Substitutions in a minibinder against an HPt domain-containing protein

The target was an HPt domain-containing protein from a hydrothermal vent metagenome: MPESNAIDSNTIASLKEIMGDAFSMLINTFTDDTGKLIHSLTELQQQNDLDVFTRNAHSIKSSSANVGALQLSAIAAVLEARGKNGDISNTSALIEKLSTEFSHACDELNALN

The starting design was a 68-residue minibinder: MNDKKTKIIIKYLYDAYKYYIKNGFSEDDALEILYDVLKFILRFLDEYDEEIVEEIFDELKEKIKEDE

Computed backbone of the complex, before any changes:
Amino acid sequence: MPESNAIDSNTIASLKEIMGDAFSMLINTFTDDTGKLIHSLTELQQQNDLDVFTRNAHSIKSSSANVGALQLSAIAAVLEARGKNGDISNTSALIEKLSTEFSHACDELNALN
Amino acid sequence: MNDKKTKIIIKYLYDAYKYYIKNGFSEDDALEILYDVLKFILRFLDEYDEEIVEEIFDELKEKIKEDE
């Protein structure tokens, strides 16, 4: 399991074997779509738009899980729970951590892409 | 889909399950995420079939029971 890296190397190797020729498309789609969702969170938090914040956090959780970025998925799950509980005012540090971990995950996935 | 790929998918999901549990997720929450991951993988590979999804997911759940 990944402990010091954004994604465990064995996890990436398994994903590549499962996906075969589809791996590059998966990684590019993840990088593009999830990046947009993560970048939306700061404005949604400032607007206190609970519904869209929660839906976007859910999508980040799911897409991260799909590529084995499990730490990223876990952070997104916390953000989703905050949205469901009606309290996203103090999420700036978590969003920053999510953005940092996303960048690391993308670097690791693309290094093997 | 062949038996080798099926075993790799199950191991991939099982390792993710253990990660989620270690990080404080309930079994139900972890399994809900992983059910969706399995459906995604099979759809992305154009190999989606509800019976195949259920067979693989049942095998995952059996593996989890064996380790408990």
């Amino acid at each position: 399991m990944p402990e010091s890296n954004a994604i465990d190397s064995n996890t990436i190797a398994s994903l590549k074997e499962i996906m075969g020729d589809a791996f590059s498309m998966l990684i590019n789609t993840f990088t593009d779509d999830t990046g947009k969702l993560i970048h939306s969170l700061t404005e949604l938090q400032q607007q206190n738009d609970l519904d869209v914040f929660t839906r976007n956090a859910h999508s980040i959780k799911s897409s991260s899980a799909n590529v084995g970025a499990l730490q990223l998925s876990a952070i997104a799950a916390v953000l989703e729970a905050r949205g469901k509980n009606g309290d996203i005012s103090n999420t700036s540090a978590l969003i920053e951590k999510l953005s940092t971990e996303f960048s690391h995950a993308c670097d690791e996935l693309n290094a093997l892409n | 889909m062949n038996d080798k790929k099926t075993k790799i998918i199950i191991k991939y999901l099982y390792d993710a399950y253990k990660y989620y549990i270690k990080n404080g997720f309930s079994e139900d929450d972890a399994l809900e995420i992983l059910y969706d991951v399995l459906k995604f993988i099979l759809r992305f590979l154009d190999e989606y079939d509800e019976e195949i999804v259920e067979e693989i997911f049942d095998e995952l759940k059996e593996k989890i029971k064996e380790d408990e």

The site was largely helical. The binder's first helix laid I8, I9 and Y12 against target I18, and A16, Y19 and Y20 against target L70. Its second helix crossed target K61, A65 and N66 and brought F40, I41, F44 and L45 to a hydrophobic patch around target M19, M25 and L26. All structures and binding effects described here were computed, and none was measured in a laboratory. Each trial altered the template, meaning the best design so far, and was compared with it.

Trial 1, D15L in the first helix, ranked far worse. The aspartate had no stable partner on the target, whereas leucine rested against target N10. Trading a surface charge for a hydrophobic group beside a polar amide may have been a poor exchange, although this hardly explains so large a drop.

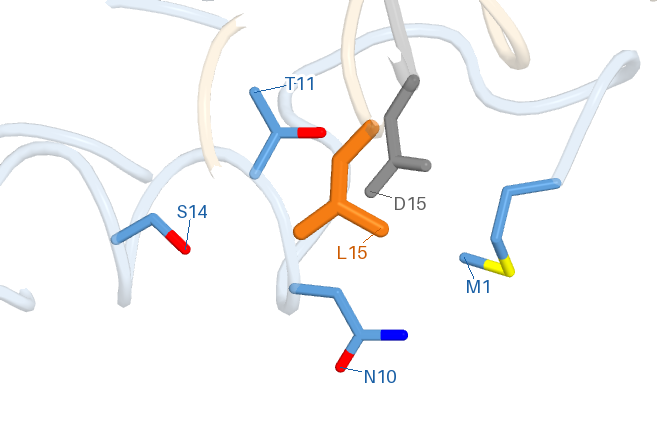
D15L near target N10, T11 and S14, with the old side chain gray, the new one orange and target residues blue. Here and below, any dashes link polar atoms that lie close in one sampled model; the discussion ignores those that don't recur across predictions.

Trial 2 combined K5R in the first helix with L45M in the second, and predicted affinity fell sharply. Arginine, like lysine, only grazed target I18. Residue 45 switched from target M19 to I18, while binder Y12 lost its packing on I18 and gained a hydrogen bond to the backbone of target A65. This rearrangement may have been costly, but neither substitution was tested alone.

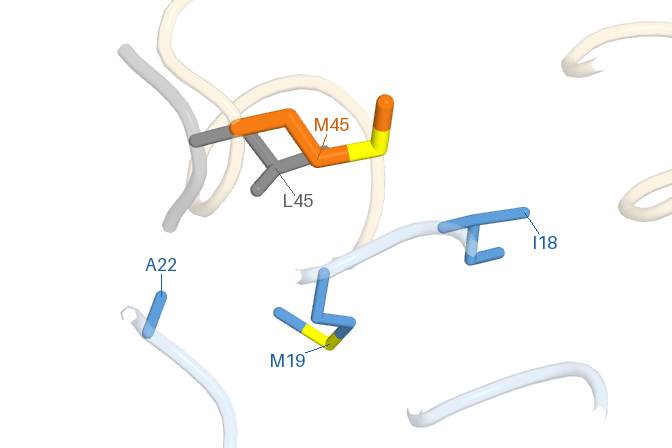
L45M beside target I18, M19 and A22.

Trial 3, F40L with I41V, came out far behind in the prediction. Valine still reached target M19, but leucine met target S62 in place of L26 and N66, which the phenyl ring had covered. Shrinking two neighbouring side chains probably left the hydrophobic patch less well filled.

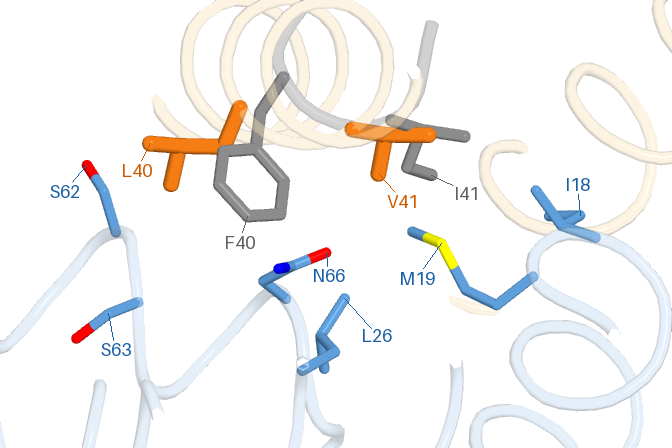
F40L and I41V with target M19, L26, S62 and N66.

Trial 4, Y20M, was predicted to be harmless but brought no gain, so the template stayed. Methionine kept the tyrosine's contact with target L70 and gave up its packing and hydrogen bond with target S73, suggesting that this bond contributed little.

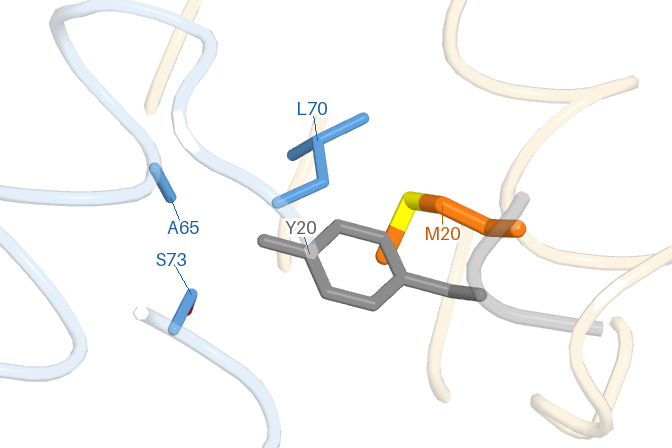
Y20M among target A65, L70 and S73.

Trial 5, Y19L, ranked better. Tyrosine had lain against target L70 and Q71; the smaller leucine lay against target D8 and L70, and the binder shifted. Binder Y12 gained a hydrogen bond to target N66, and binder Y20 one to the backbone of target A65, although Y12 let go of target T11 and G68. The benefit plausibly came from reseating the first helix. Y19L entered the template.

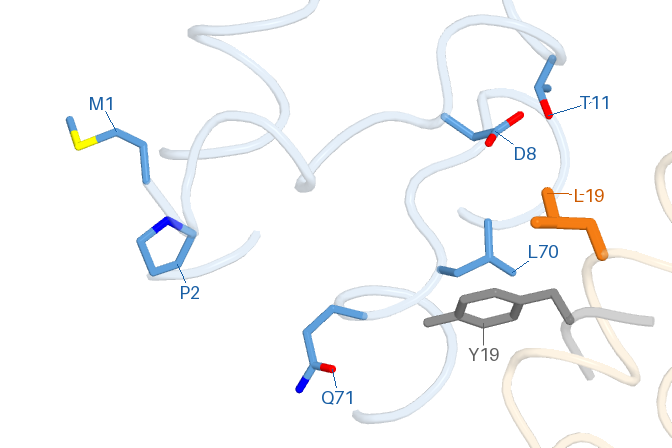
Y19L with target D8, T11, L70 and Q71.

Trial 6 paired A16S with F40I and left predicted binding about the same. Neither alanine nor serine at position 16 held a steady target contact. Isoleucine only brushed target L26, S63 and N66, where phenylalanine had packed against L26, so the ring seemed dispensable in this setting. Neither substitution was kept.

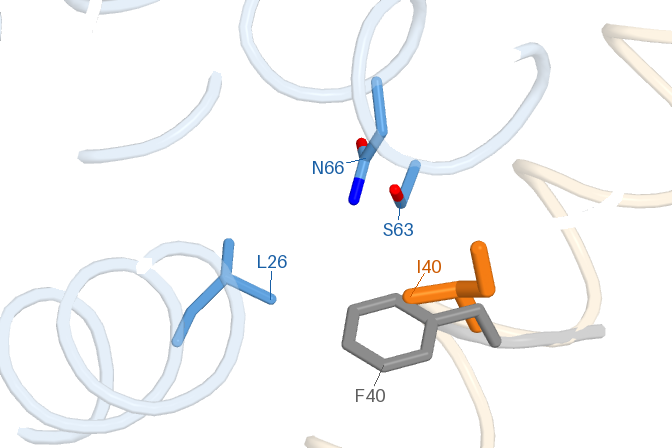
F40I near target L26, S63 and N66.

Trial 7 introduced D29E and A30S early in the second helix, and predicted affinity rose. Neither original residue had engaged the target. Glutamate, one methylene longer than aspartate, formed a salt bridge with target K61 despite lying near the like charge of target E80, while serine made no lasting contact. The bridge is a plausible explanation, but the substitutions were not separated. Both were carried forward.

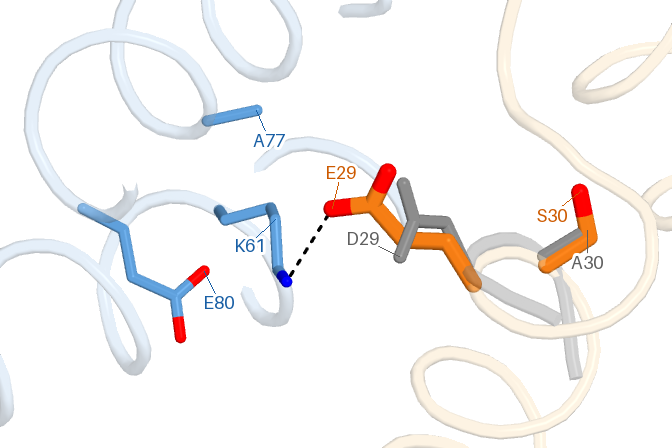
D29E and A30S with target K61, A77 and E80.

Trial 8, K5M, ranked level with the template and was not adopted. Methionine settled against target I18, which lysine had only skimmed, while binder F44 lost touch with target T29. Extra hydrophobic contact at this edge apparently offered no net benefit.

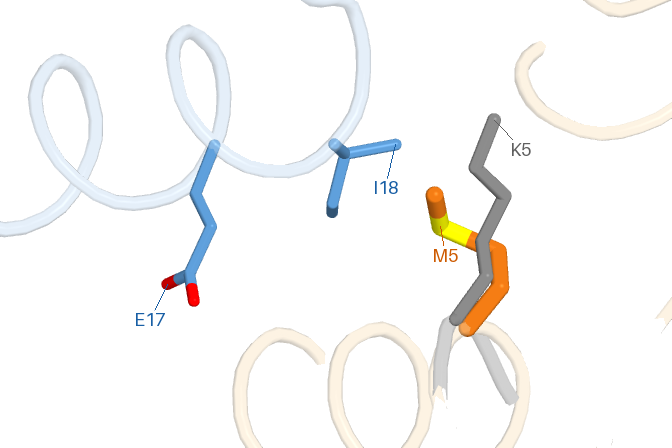
K5M beside target E17 and I18.

Trial 9, L19Y, restored the original tyrosine, and predicted binding was much weaker. The ring returned to target Q71, and binder Y12 and Y20 lost the hydrogen bonds they had gained in trial 5. A new salt bridge from binder K4 to target E17 did not compensate. The reversal supported the idea that residue 19 governed how the first helix sat.

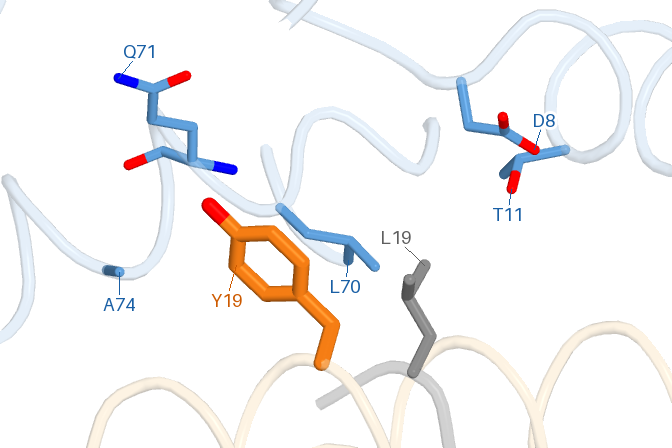
L19Y with target D8, L70 and Q71.

Trial 10, F25Q in the loop between the helices together with L45F, was predicted to be very harmful. Glutamine lost the ring's packing against target K61 and S73. The new F45 touched target I18 as well as M19, but binder I41 lost its contact with M19. Either an unanchored loop or crowding at the hydrophobic patch could have been responsible.

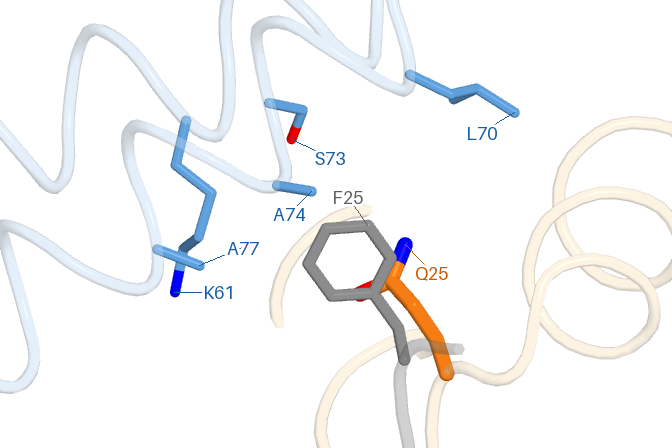
F25Q near target K61, L70, S73 and A74.

Trial 11, K5N, made little difference to the prediction and was left out. Asparagine lost the faint contact with target I18. With methionine also tolerated, position 5 appeared permissive, making L45M the likelier cause of the fall in trial 2, though an effect peculiar to arginine remained possible.

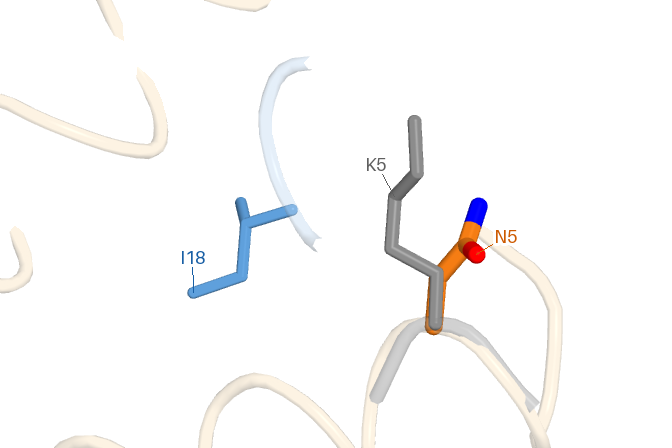
K5N near target I18.

Trial 12, I41N, came out ahead in the prediction. Asparagine preserved the isoleucine's packing against target M19 and added a hydrogen bond to target N66, while binder Y12 regained target T11. An amide can both donate and accept hydrogen bonds, which probably suited this border between hydrophobic and polar surface. I41N joined the template.

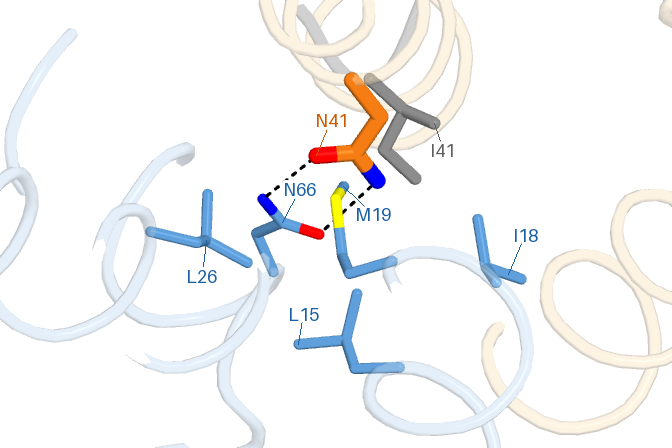
I41N among target L15, M19, L26 and N66.

Trial 13 combined I9D with E32W and ranked far worse. Aspartate abandoned the packing on target I18, and nearby binder Y12 lost target T11 and L15. In the second helix, tryptophan kept neither the glutamate's contact with target H58 nor its salt bridge to target K61. A charge beside hydrophobic surface is often costly, but either substitution could have contributed.

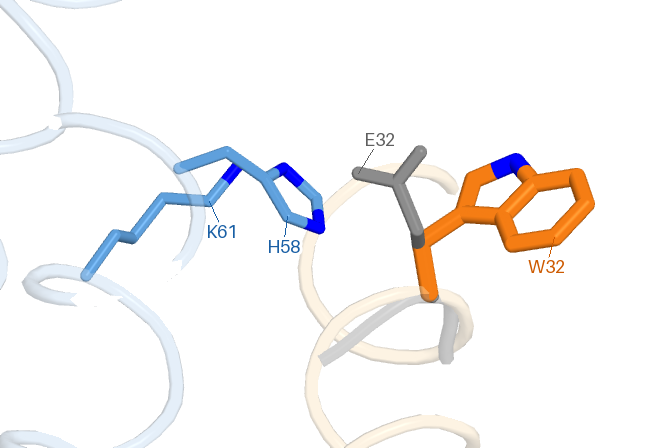
E32W with target H58 and K61.

Trial 14, E32D, left predicted affinity essentially unchanged, and the template stood. The shorter acid lost the bridge to target K61 and scarcely reached target H58. That bridge seemed expendable, perhaps because binder E29 also paired with K61. This pointed to I9D, or the bulk of tryptophan, as the trouble in trial 13.

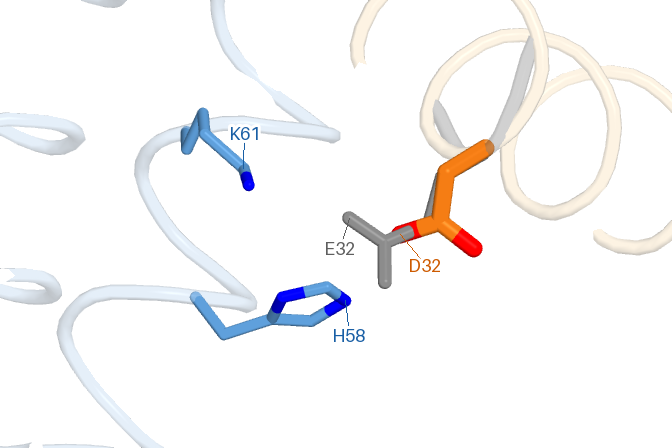
E32D with target H58 and K61.

Trial 15, I8M with L19I, was predicted to be harmless, without earning a place in the template. Methionine retained target E17 and I18, and isoleucine retained target D8 and L70. Both positions appeared to accept another nonaromatic hydrophobic side chain of similar size.

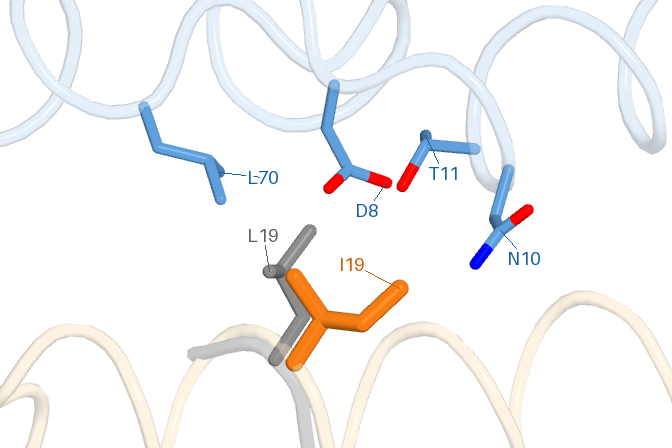
L19I near target D8, T11 and L70.

Trial 16 made I33L and F44W, and predicted binding was weaker. Leucine extended its contacts from target K61 to S62 and A65, and tryptophan covered the same target residues as phenylalanine. However, binder D36 lost its hydrogen bonds to target H58 and S62, and binder E32 its salt bridge. The altered shapes may have nudged the second helix away from its polar partners.

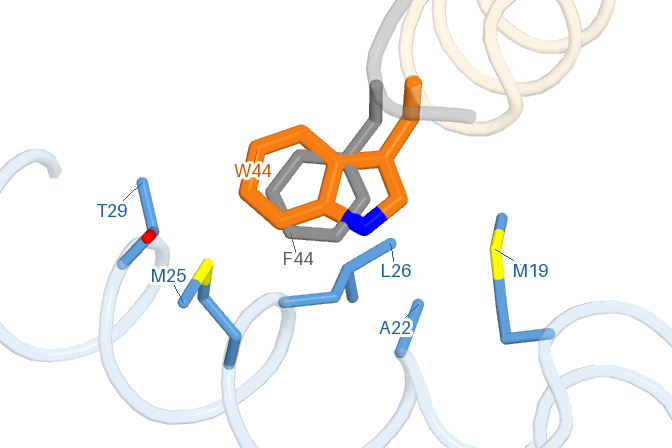
F44W against target M19, M25, L26 and T29.

Trial 17, E29Y, came out behind in the prediction. Tyrosine found no steady partner, and the salt bridge to target K61 disappeared. This single substitution suggested that the glutamate's attraction to K61 outweighed any repulsion from target E80.

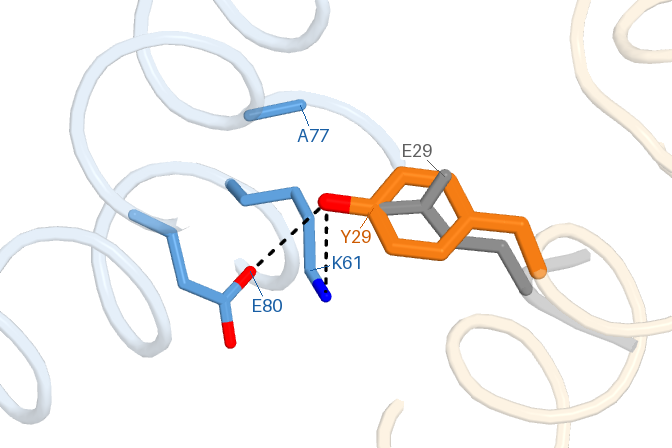
E29Y near target K61, A77 and E80.

The best design overall came from trial 12, carried Y19L, D29E, A30S and I41N, and ranked far better than the start, with a confidently predicted interface: MNDKKTKIIIKYLYDAYKLYIKNGFSEDESLEILYDVLKFNLRFLDEYDEEIVEEIFDELKEKIKEDE

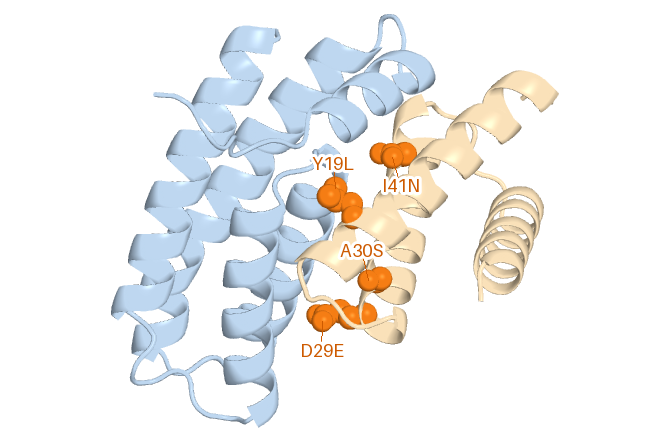
The final complex, with the target pale blue, the binder pale orange and the side chains that differ from the start as orange spheres.

Against this target, the predictions favored hydrophobic packing at both ends of the site and polar partners between them. On the first helix, that meant hydrophobic residues at 8 and 9 against target I18, Y12 hydrogen bonded to target N66, and a branched aliphatic residue at 19 beside target L70. On the second, it meant glutamate at 29 for target K61, D36 for target H58 and S62, asparagine at 41 for target N66, and F44 and L45 over target M19. Binder positions 5, 20 and 32 each tolerated some change.

The predictions disfavored leucine at binder position 15 and tyrosine at 19 or 29. Less certainly, because the substitutions came in pairs, they argued against a charge at 9, losing the ring at 25, shrinking 40 and 41 together, tryptophan at 32 or 44, and replacing L45.